Client: The target is a HEAT repeat protein from the PVC group, possibly just one domain of it: MSQSHRKYEEIGEWSHEVVERALRDDDTEVLLRAVIGVSMHHDDWRYAQGLCVRLSTHHHFNVRGNAVLGFGHIARVHQQLDRATVQPIIEAALRDTNDYIRGHGHDAADDTAHFLGWSYDEKPVA

The starting binder is a nanobody: DVQLVESGGGLVQPGGSLRLSCAASESIFRRSDMAWYRQGPGEQRELVAVILLGGITAYADSVKGRFTISRDNAKNMVYLLMSNLRPEDTAVYYCNRFTRLPWGQGTQVTVSS

A model of the two together, with the target as the first chain:
């Protein structure tokens, strides 16, 4: 029997209504789980990209990091992103001195290079 | 390079328990969110549990309350404690980051009534 009403336990499916409420309330735990689930599983890549863009500047480092990595998930699943919007965000993450953010940036850059053919000219500051 | 080695699988009766282990390199482990996935015969690989660098966890609904993911950053280990196992938990279990990186061989868990 499914326990689908426990949203933070469900990795795969997220309604737009729940996500939008979490954004309005800045519900960090819901947003963290939503950005992971939406970027990995949502059918509409534009919606998924929009969420990752909005959360890429979030105050919580786990949310920001998983928003950046979410671009890699979208690239893998959909093979589609708006490069002009997304690549600068990944490049900023590659320059971040925080190891967590830079690591997520590296993974997103690797995925977008592999699945979308994007190129990244310089490595982040070591 | 990331090297991930899963272990701890086996044959167990319904209701039983197993603890899976995943060893990873220190440099990758320290910066990464880690996850367990599983793949049953003829099925797609599914995310089972995730543990973020900060310790926050999330679970697939099908395993919540029965499985516990944990990490030991000093040993570069991720664990999956599986309790109250059911036949539908039968799968090869994989540890990985949230990336396209190569998968390990996994560890087989078989729950047989």

How does it sit?

Consultant: Mostly against the target's helices. The structures here are computed, and so is every change in binding; nothing is measured. Numbering is sequential along each chain, rather than by an antibody scheme.

In the binder's CDR1, Arg31 rests on target Asp99, and Asp33 hydrogen-bonds to target Asn66, Tyr100 and His104. CDR2 lies along target Leu32, Arg33, Asn62 and Tyr100, while framework Leu47 meets target Ile11 and Met40. In CDR3, Phe98 covers target Ile36, Met40, Leu69 and His73, and Arg97 and Arg100 reach target aspartates. This design is the first incumbent, the best so far, on which each round's binder substitutions are made and against which they are judged.

Client: Would Leu53→Gly/Arg100→Lys make binding worse or better?

Consultant: Far worse, by prediction, with no reliable pose. Leu53 lies against target Tyr100, and glycine has no side chain to offer. Arg100 forms salt bridges with target Asp110 and Asp111 and leans on His114 and Phe115; lysine keeps the charge but lacks the flat guanidinium group. Either loss could matter.

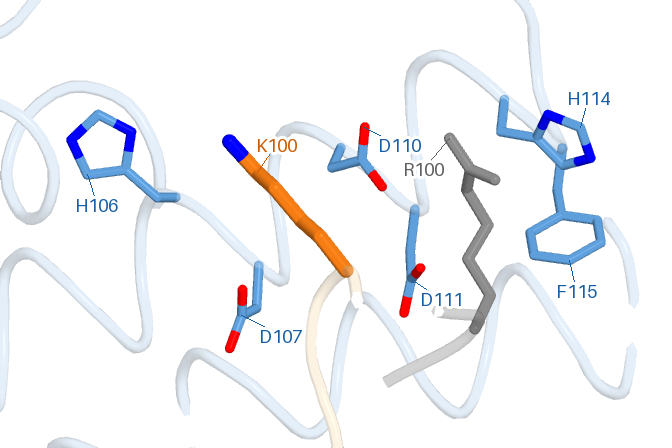
Arg100→Lys overlaid on the incumbent's pose near target Asp110 and Asp111, with the old side chain gray, the new orange and target residues blue. In every panel, a dashed line is a polar contact in that particular model; the discussion ignores those that don't recur across predictions.

Client: Characterise the effect of Thr57→Ile/Ala58→Asn/Arg97→Lys.

Consultant: Strongly unfavourable in the model, which finds no convincing placement. Thr57's backbone hydrogen-bonds to target Arg33, Ala58 nestles against that same arginine, and Arg97 pairs with target Asp107. Asparagine may crowd alanine's spot, but no substitution is isolated.

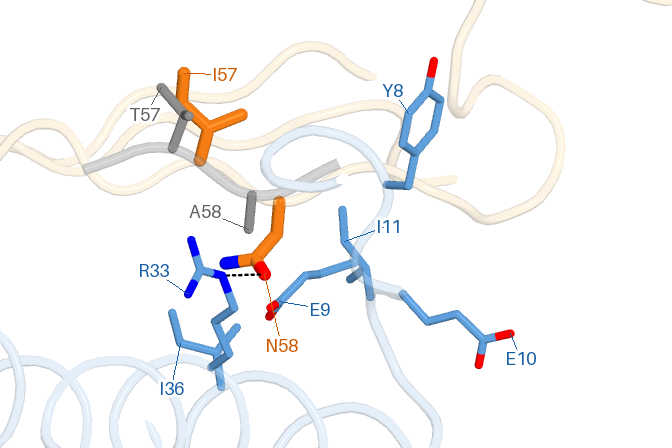
Ala58→Asn and Thr57→Ile beside target Ile11, Arg33 and Ile36.

Client: After Leu52→Asp/Arg97→Leu/Phe98→Trp, how well does it bind?

Consultant: Probably much less well; the pose becomes uncertain. Aspartate brings charge to where Leu52 meets target Leu32 and Asn62, leucine cannot form a salt bridge with target Asp107, and tryptophan may overfill Phe98's space. The incumbent stays.

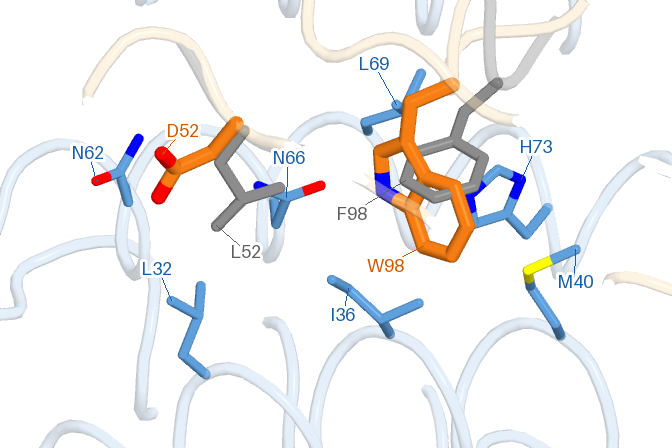
Phe98→Trp and Leu52→Asp overlaid on the incumbent's pose, with target Leu32, Ile36 and Leu69.

Client: Choose a label for Leu52→His/Thr57→Ser/Phe98→Ile: beneficial, detrimental or neutral.

Consultant: Predicted to be severely detrimental, with no dependable pose. Histidine is more polar than the leucine facing target Leu32. Isoleucine stays hydrophobic but branches next to the backbone, so it may fit Phe98's patch poorly. Serine's share is unknown from this combination.

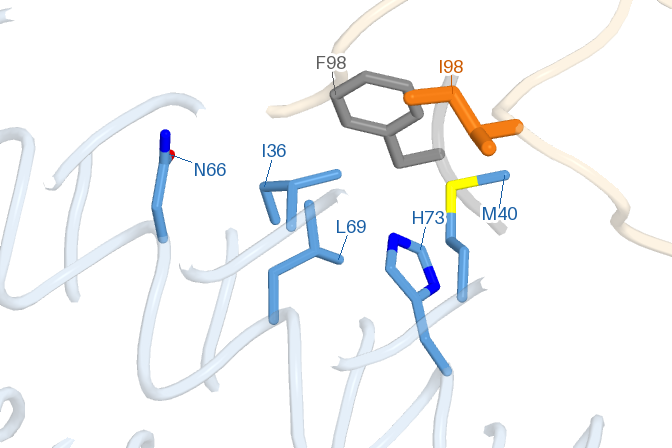
Phe98→Ile facing target Ile36, Met40, Leu69 and His73.

Client: True or false: Arg31→Ala/Asp33→Asn/Tyr59→Ile boosts affinity.

Consultant: False; computed affinity falls steeply, and no clear pose emerges. Alanine shortens the side chain resting on target Asp99, and Tyr59 only grazes target Glu10 and Ile11. Asparagine replaces Asp33's charged acceptor with a neutral amide, plausibly upsetting its bonds to target Asn66, Tyr100 and His104.

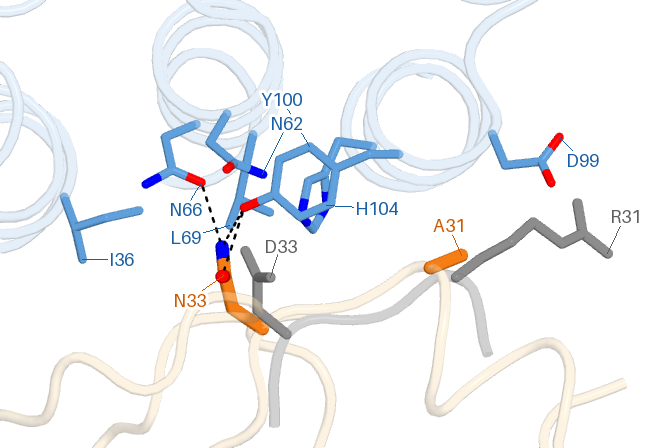
Asp33→Asn and Arg31→Ala near target Asn66, Asp99, Tyr100 and His104.

Client: Would Leu53→Phe/Tyr59→His/Arg100→Ser hurt or help?

Consultant: Hurt, the prediction says. Ser100 hydrogen-bonds to target Asp111 and touches Arg76, but arginine's salt bridges and its packing on target His114 and Phe115 are gone. Phe53 hardly reaches target Tyr100, His59 stays peripheral, and Ala58 loses target Arg33. A short polar group seems a poor substitute for a long cationic one.

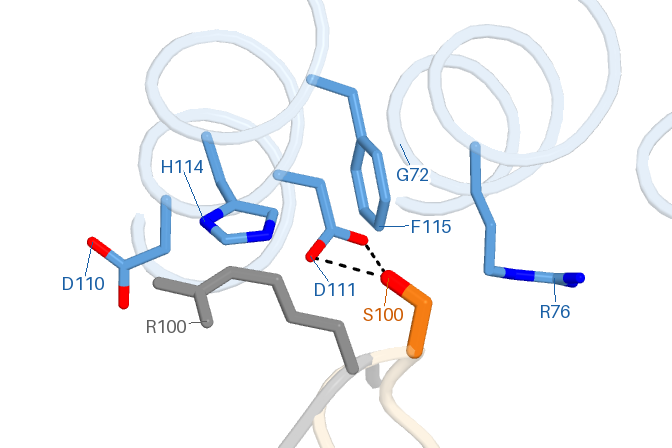
Arg100→Ser among target Arg76, Asp110, Asp111, His114 and Phe115.

Client: What is the effect of Gly54→Lys/Ile56→Leu?

Consultant: Very unfavourable, as modelled, without a trustworthy pose. Gly54 just brushes target Asn62, and lysine adds bulk and restricts the loop's backbone. Leucine moves the branch point of the side chain lying on target Leu32. Either could unsettle CDR2.

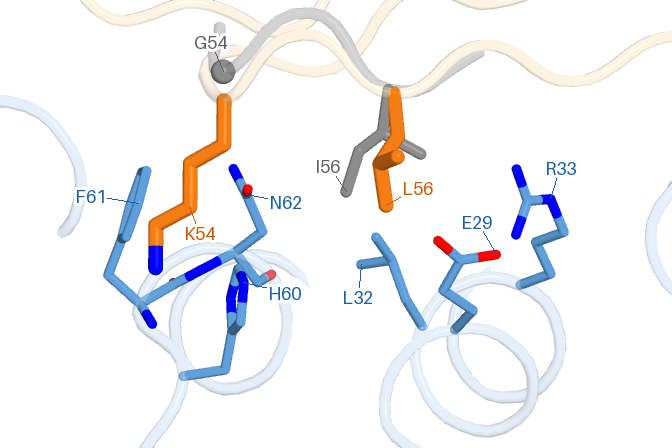
Ile56→Leu and Gly54→Lys overlaid on the incumbent's pose, near target Glu29, Leu32 and Asn62.

Client: How does it bind after Arg97→Asn/Phe98→Asn?

Consultant: Probably far less well, and the model cannot place it with confidence. Asn97 has no charge for target Asp107, and Asn98 offers an amide to the greasy surface of target Ile36, Met40 and Leu69. Both look mismatched.

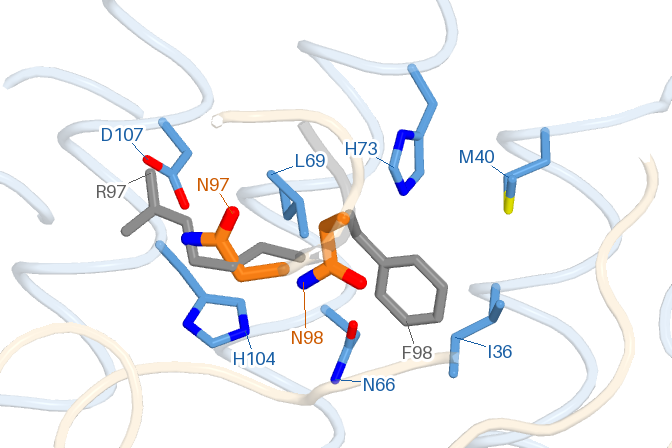
Phe98→Asn and Arg97→Asn overlaid on the incumbent's pose, with target Ile36, Leu69 and Asp107.

Client: Which label suits Asp33→Val/Thr57→Gln/Phe98→Thr?

Consultant: Detrimental, heavily so in the prediction, with the binding mode unresolved. Valine's side chain cannot make Asp33's hydrogen bonds, and threonine is smaller and more polar than Phe98. Position 57 bonds to target Arg33 through its backbone, so glutamine's role is harder to read.

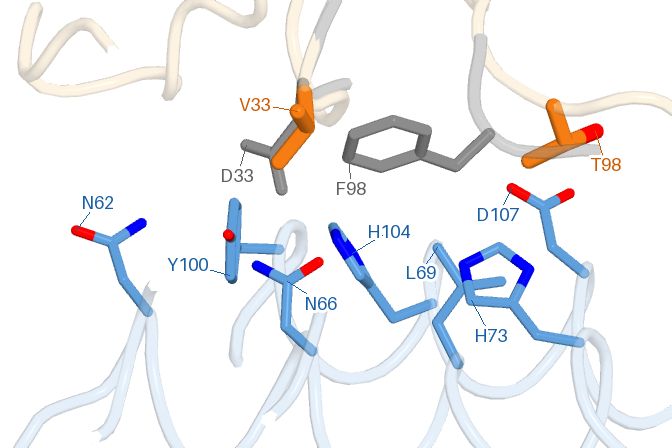
Phe98→Thr and Asp33→Val overlaid on the incumbent's pose, near target Asn66, Leu69, Tyr100 and His104.

Client: True or false: Leu52→Asn/Thr57→Tyr/Phe98→Ser raises affinity.

Consultant: False; it is expected to drop sharply, and no credible pose remains. The side chains covering target Leu32 and Leu69 both turn polar, which likely sacrifices hydrophobic burial. Tyrosine also adds bulk at 57. The starting design remains the incumbent.

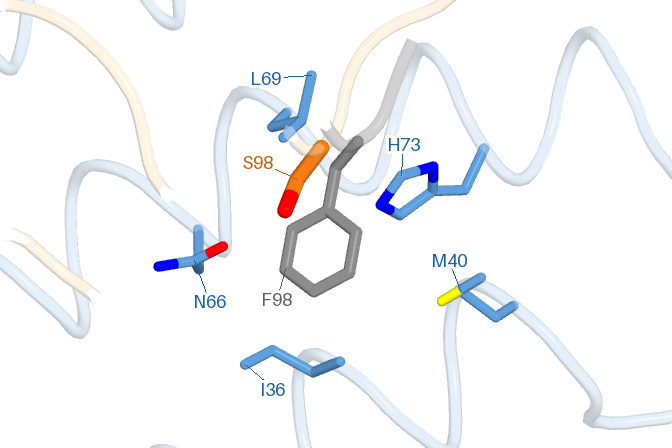
Phe98→Ser overlaid on the incumbent's pose, facing target Ile36, Met40 and Leu69.

Client: Would Leu52→Ile/Ile56→Leu/Phe98→Asn be worse or better?

Consultant: Much worse in the computation, with no settled pose. The isomer swaps keep their hydrophobicity but reshape the surface against target Leu32. Asparagine again puts a polar group at 98, a reasonable suspect, though it is not alone.

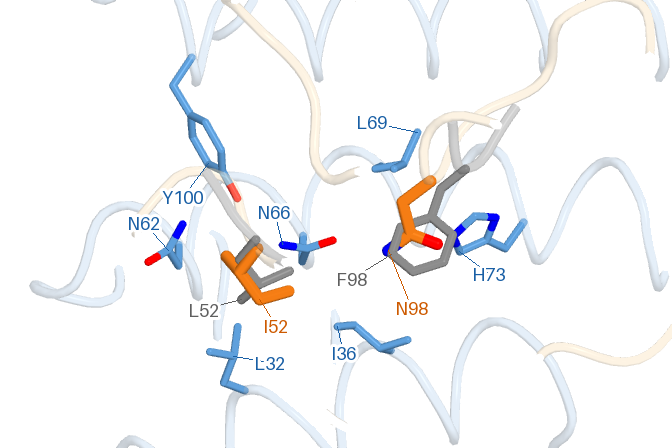
Phe98→Asn and Leu52→Ile overlaid on the incumbent's pose, with target Leu32, Ile36 and Leu69.

Client: Characterise Thr57→Trp/Arg100→Thr.

Consultant: Predicted binding suffers greatly, and the placement is unreliable. Threonine has neither arginine's charge for target Asp110 and Asp111 nor its reach toward His114 and Phe115. Tryptophan may also be too large beside the backbone bond to target Arg33.

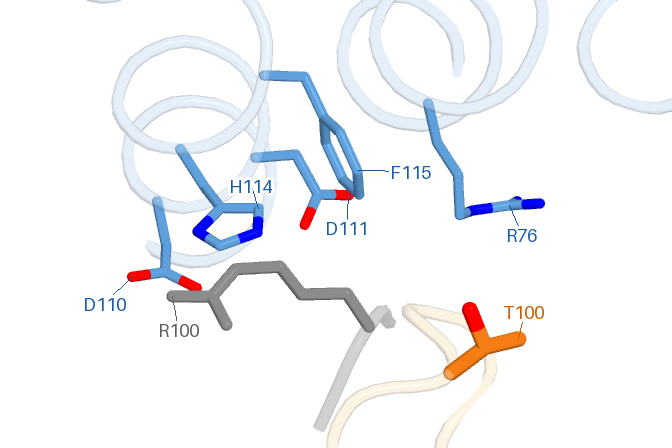
Arg100→Thr overlaid on the incumbent's pose, near target Asp110, Asp111, His114 and Phe115.

Client: And how well does it bind after Leu52→Ile/Tyr59→Asp?

Consultant: Probably less well, in a shifted pose. Ile52 meets target Ile36 instead of Leu32 and Asn62, and Asp59 makes no lasting contact. Ile56 picks up target Arg33, while Leu47 loses target Ile11. Altered branching at 52, or a new acid near target Glu10, could drive the shift.

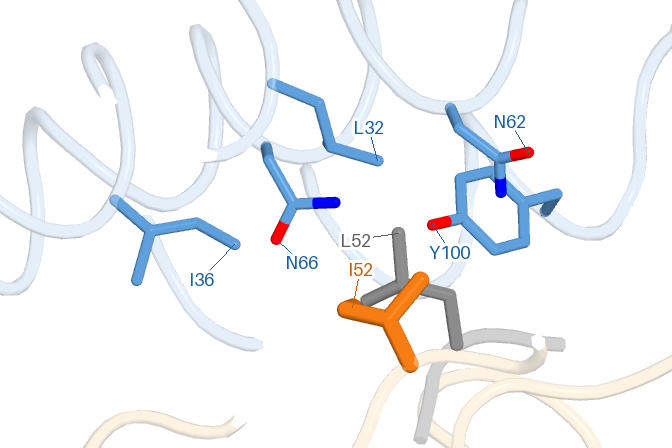
Leu52→Ile among target Leu32, Ile36 and Asn62.

Client: Beneficial, detrimental or neutral: Thr57→Ser/Arg97→Lys?

Consultant: About neutral by prediction, so the incumbent stays. Ser57 keeps the backbone bond to target Arg33 and Lys97 keeps the salt bridge to target Asp107, although Arg100 loses its bridge to Asp111. This suggests the other substitutions did the damage when these appeared in rounds two and four.

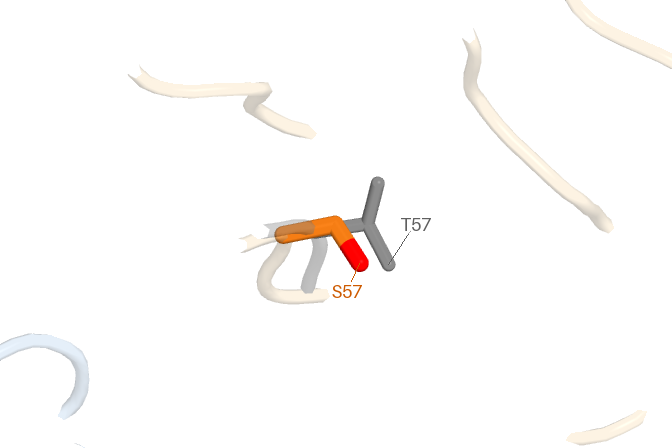
Thr57→Ser, with no target residue close enough to be drawn.

Client: True or false: Leu52→Tyr/Thr99→Arg increases affinity.

Consultant: False; modelled affinity plunges, leaving no firm pose. Thr99 sits against target Asp107, so arginine might seem complementary, but Arg97 already pairs there and target Arg76 is nearby. Tyrosine brings a ring and a hydroxyl to Leu52's site by target Leu32. Crowding or an unsatisfied polar group is possible.

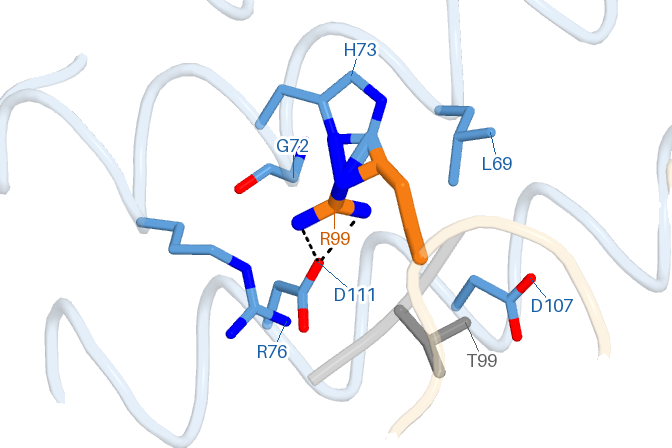
Thr99→Arg near target His73, Arg76, Asp107 and Asp111.

Client: Would Leu52→Phe/Leu53→Asp weaken or strengthen binding?

Consultant: Strengthen it, by prediction, and this becomes the incumbent. Phe52 keeps target Leu32 and trades Asn62 for Ile36 and Asn66. Asp53 still lies against target Tyr100 and adds a backbone hydrogen bond to Asn62. A nonpolar ring plausibly fills the space better, which makes tyrosine's hydroxyl or Arg99 the likelier trouble last round. Still, the pair shares the credit.

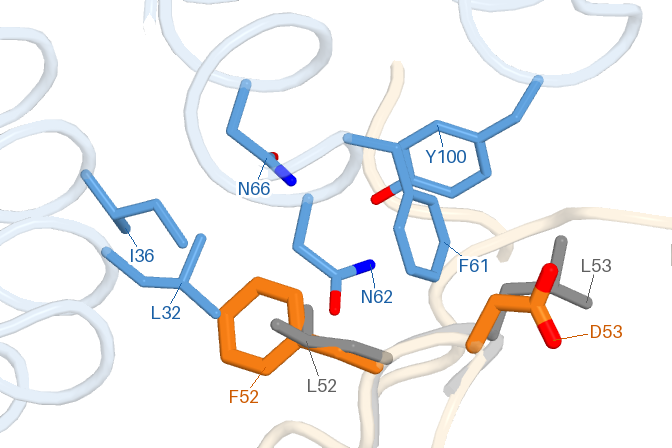
Leu52→Phe and Leu53→Asp against target Leu32, Ile36, Asn62, Asn66 and Tyr100.

Client: Describe the effect of Phe52→Arg/Phe98→Tyr/Thr99→Asp on that incumbent.

Consultant: Highly unfavourable in the model, with no assured pose. Arginine brings charge to target Leu32 and Ile36, tyrosine adds a hydroxyl to the ring on target Ile36 and Leu69, and Asp99 on the binder would face the like-charged target Asp107. Any could be responsible.

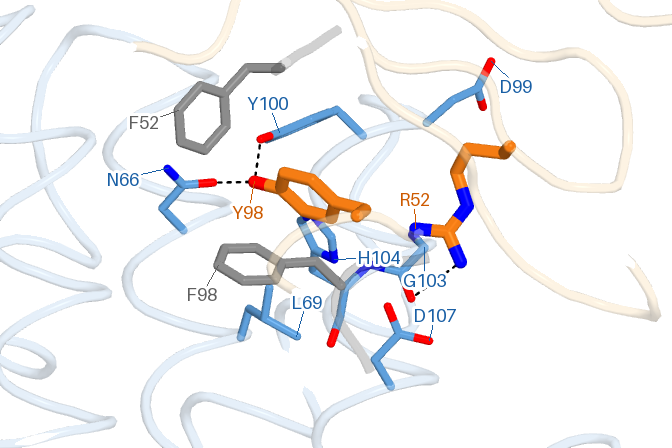
Phe98→Tyr and Phe52→Arg, with target Asn66, Leu69, Tyr100 and Asp107.

Client: After Asp53→Gly/Ile56→Leu, how does it fare?

Consultant: It probably binds far less well, and the pose moves. Gly53 retains the backbone bond to target Asn62 but loses Tyr100; Leu56 retains target Glu29 but loses Leu32. Ala58 comes off target Arg33, Phe98 leaves target Leu69, and Thr99 swaps target Asp107 for packing and a hydrogen bond with His73. CDR2's side chains seem to help position the whole binder. The incumbent keeps Asp53 and Ile56.

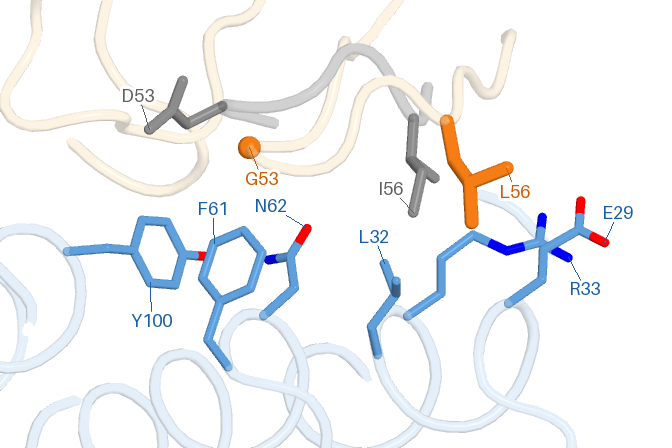
Ile56→Leu and Asp53→Gly near target Glu29, Leu32, Asn62 and Tyr100.

Client: Pick a label for Arg31→Pro/Ile56→Met/Phe98→Leu.

Consultant: Beneficial, as predicted, making a new incumbent. Flexible Met56 keeps target Glu29 and Leu32 and also reaches Asn62. Pro31 still lies on target Asp99 and Tyr100, though the incumbent's salt bridges from Arg30 and Arg31 to Asp99 disappear. Leu98 keeps target Leu69 but gives up Ile36. Ala58 gains target Ile11, and Asp61 meets target Glu10. Methionine's reach or proline's rigidity may help, but the contacts don't fully explain the gain.

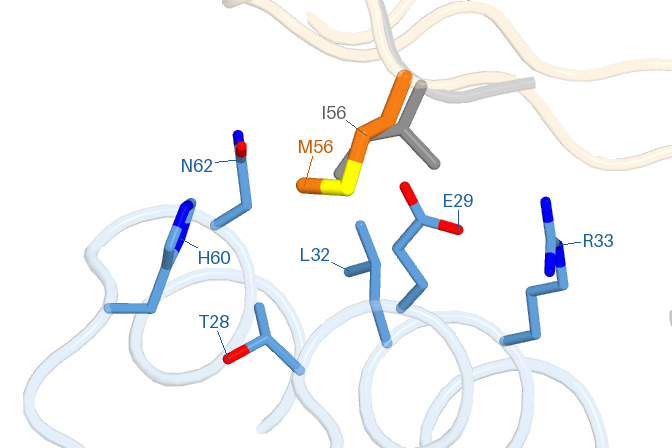
Ile56→Met beside target Glu29, Leu32 and Asn62.

Client: Which design is best overall?

Consultant: That one, carrying Arg31→Pro/Leu52→Phe/Leu53→Asp/Ile56→Met/Phe98→Leu. It is predicted to bind far better than the start, with a confidently modelled interface: DVQLVESGGGLVQPGGSLRLSCAASESIFRPSDMAWYRQGPGEQRELVAVIFDGGMTAYADSVKGRFTISRDNAKNMVYLLMSNLRPEDTAVYYCNRLTRLPWGQGTQVTVSS

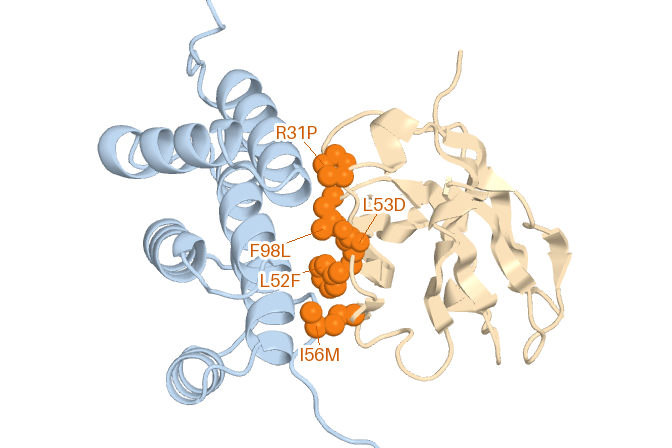
The final complex, with the target pale blue, the binder pale orange and side chains differing from the start as orange spheres.

Client: What does this target want from a binder?

Consultant: The predictions favour nonpolar cover for its exposed hydrophobic residues: Phe52 on target Leu32 and Ile36, Met56 on Leu32, Leu47 on Ile11 and Met40, and leucine or phenylalanine at 98 on Leu69. They favour Asp33 bonding to target Asn66, Tyr100 and His104, with Pro31 and Asp53 against Tyr100. The backbones at 53 and 57 hold target Asn62 and Arg33, and threonine or serine serves at 57. The target's acidic patch suits arginine or lysine at 97 for Asp107, and arginine at 100 for Asp110 and Asp111.

They disfavour polar or charged side chains at 52 and 98, glycine at 53, leucine at 56, charge at 99, and replacing Asp33 or Arg100. Shape seems to matter too, since variants with isoleucine at 52 or 98 also fare poorly. Every round combines substitutions, so each of these preferences is an inference.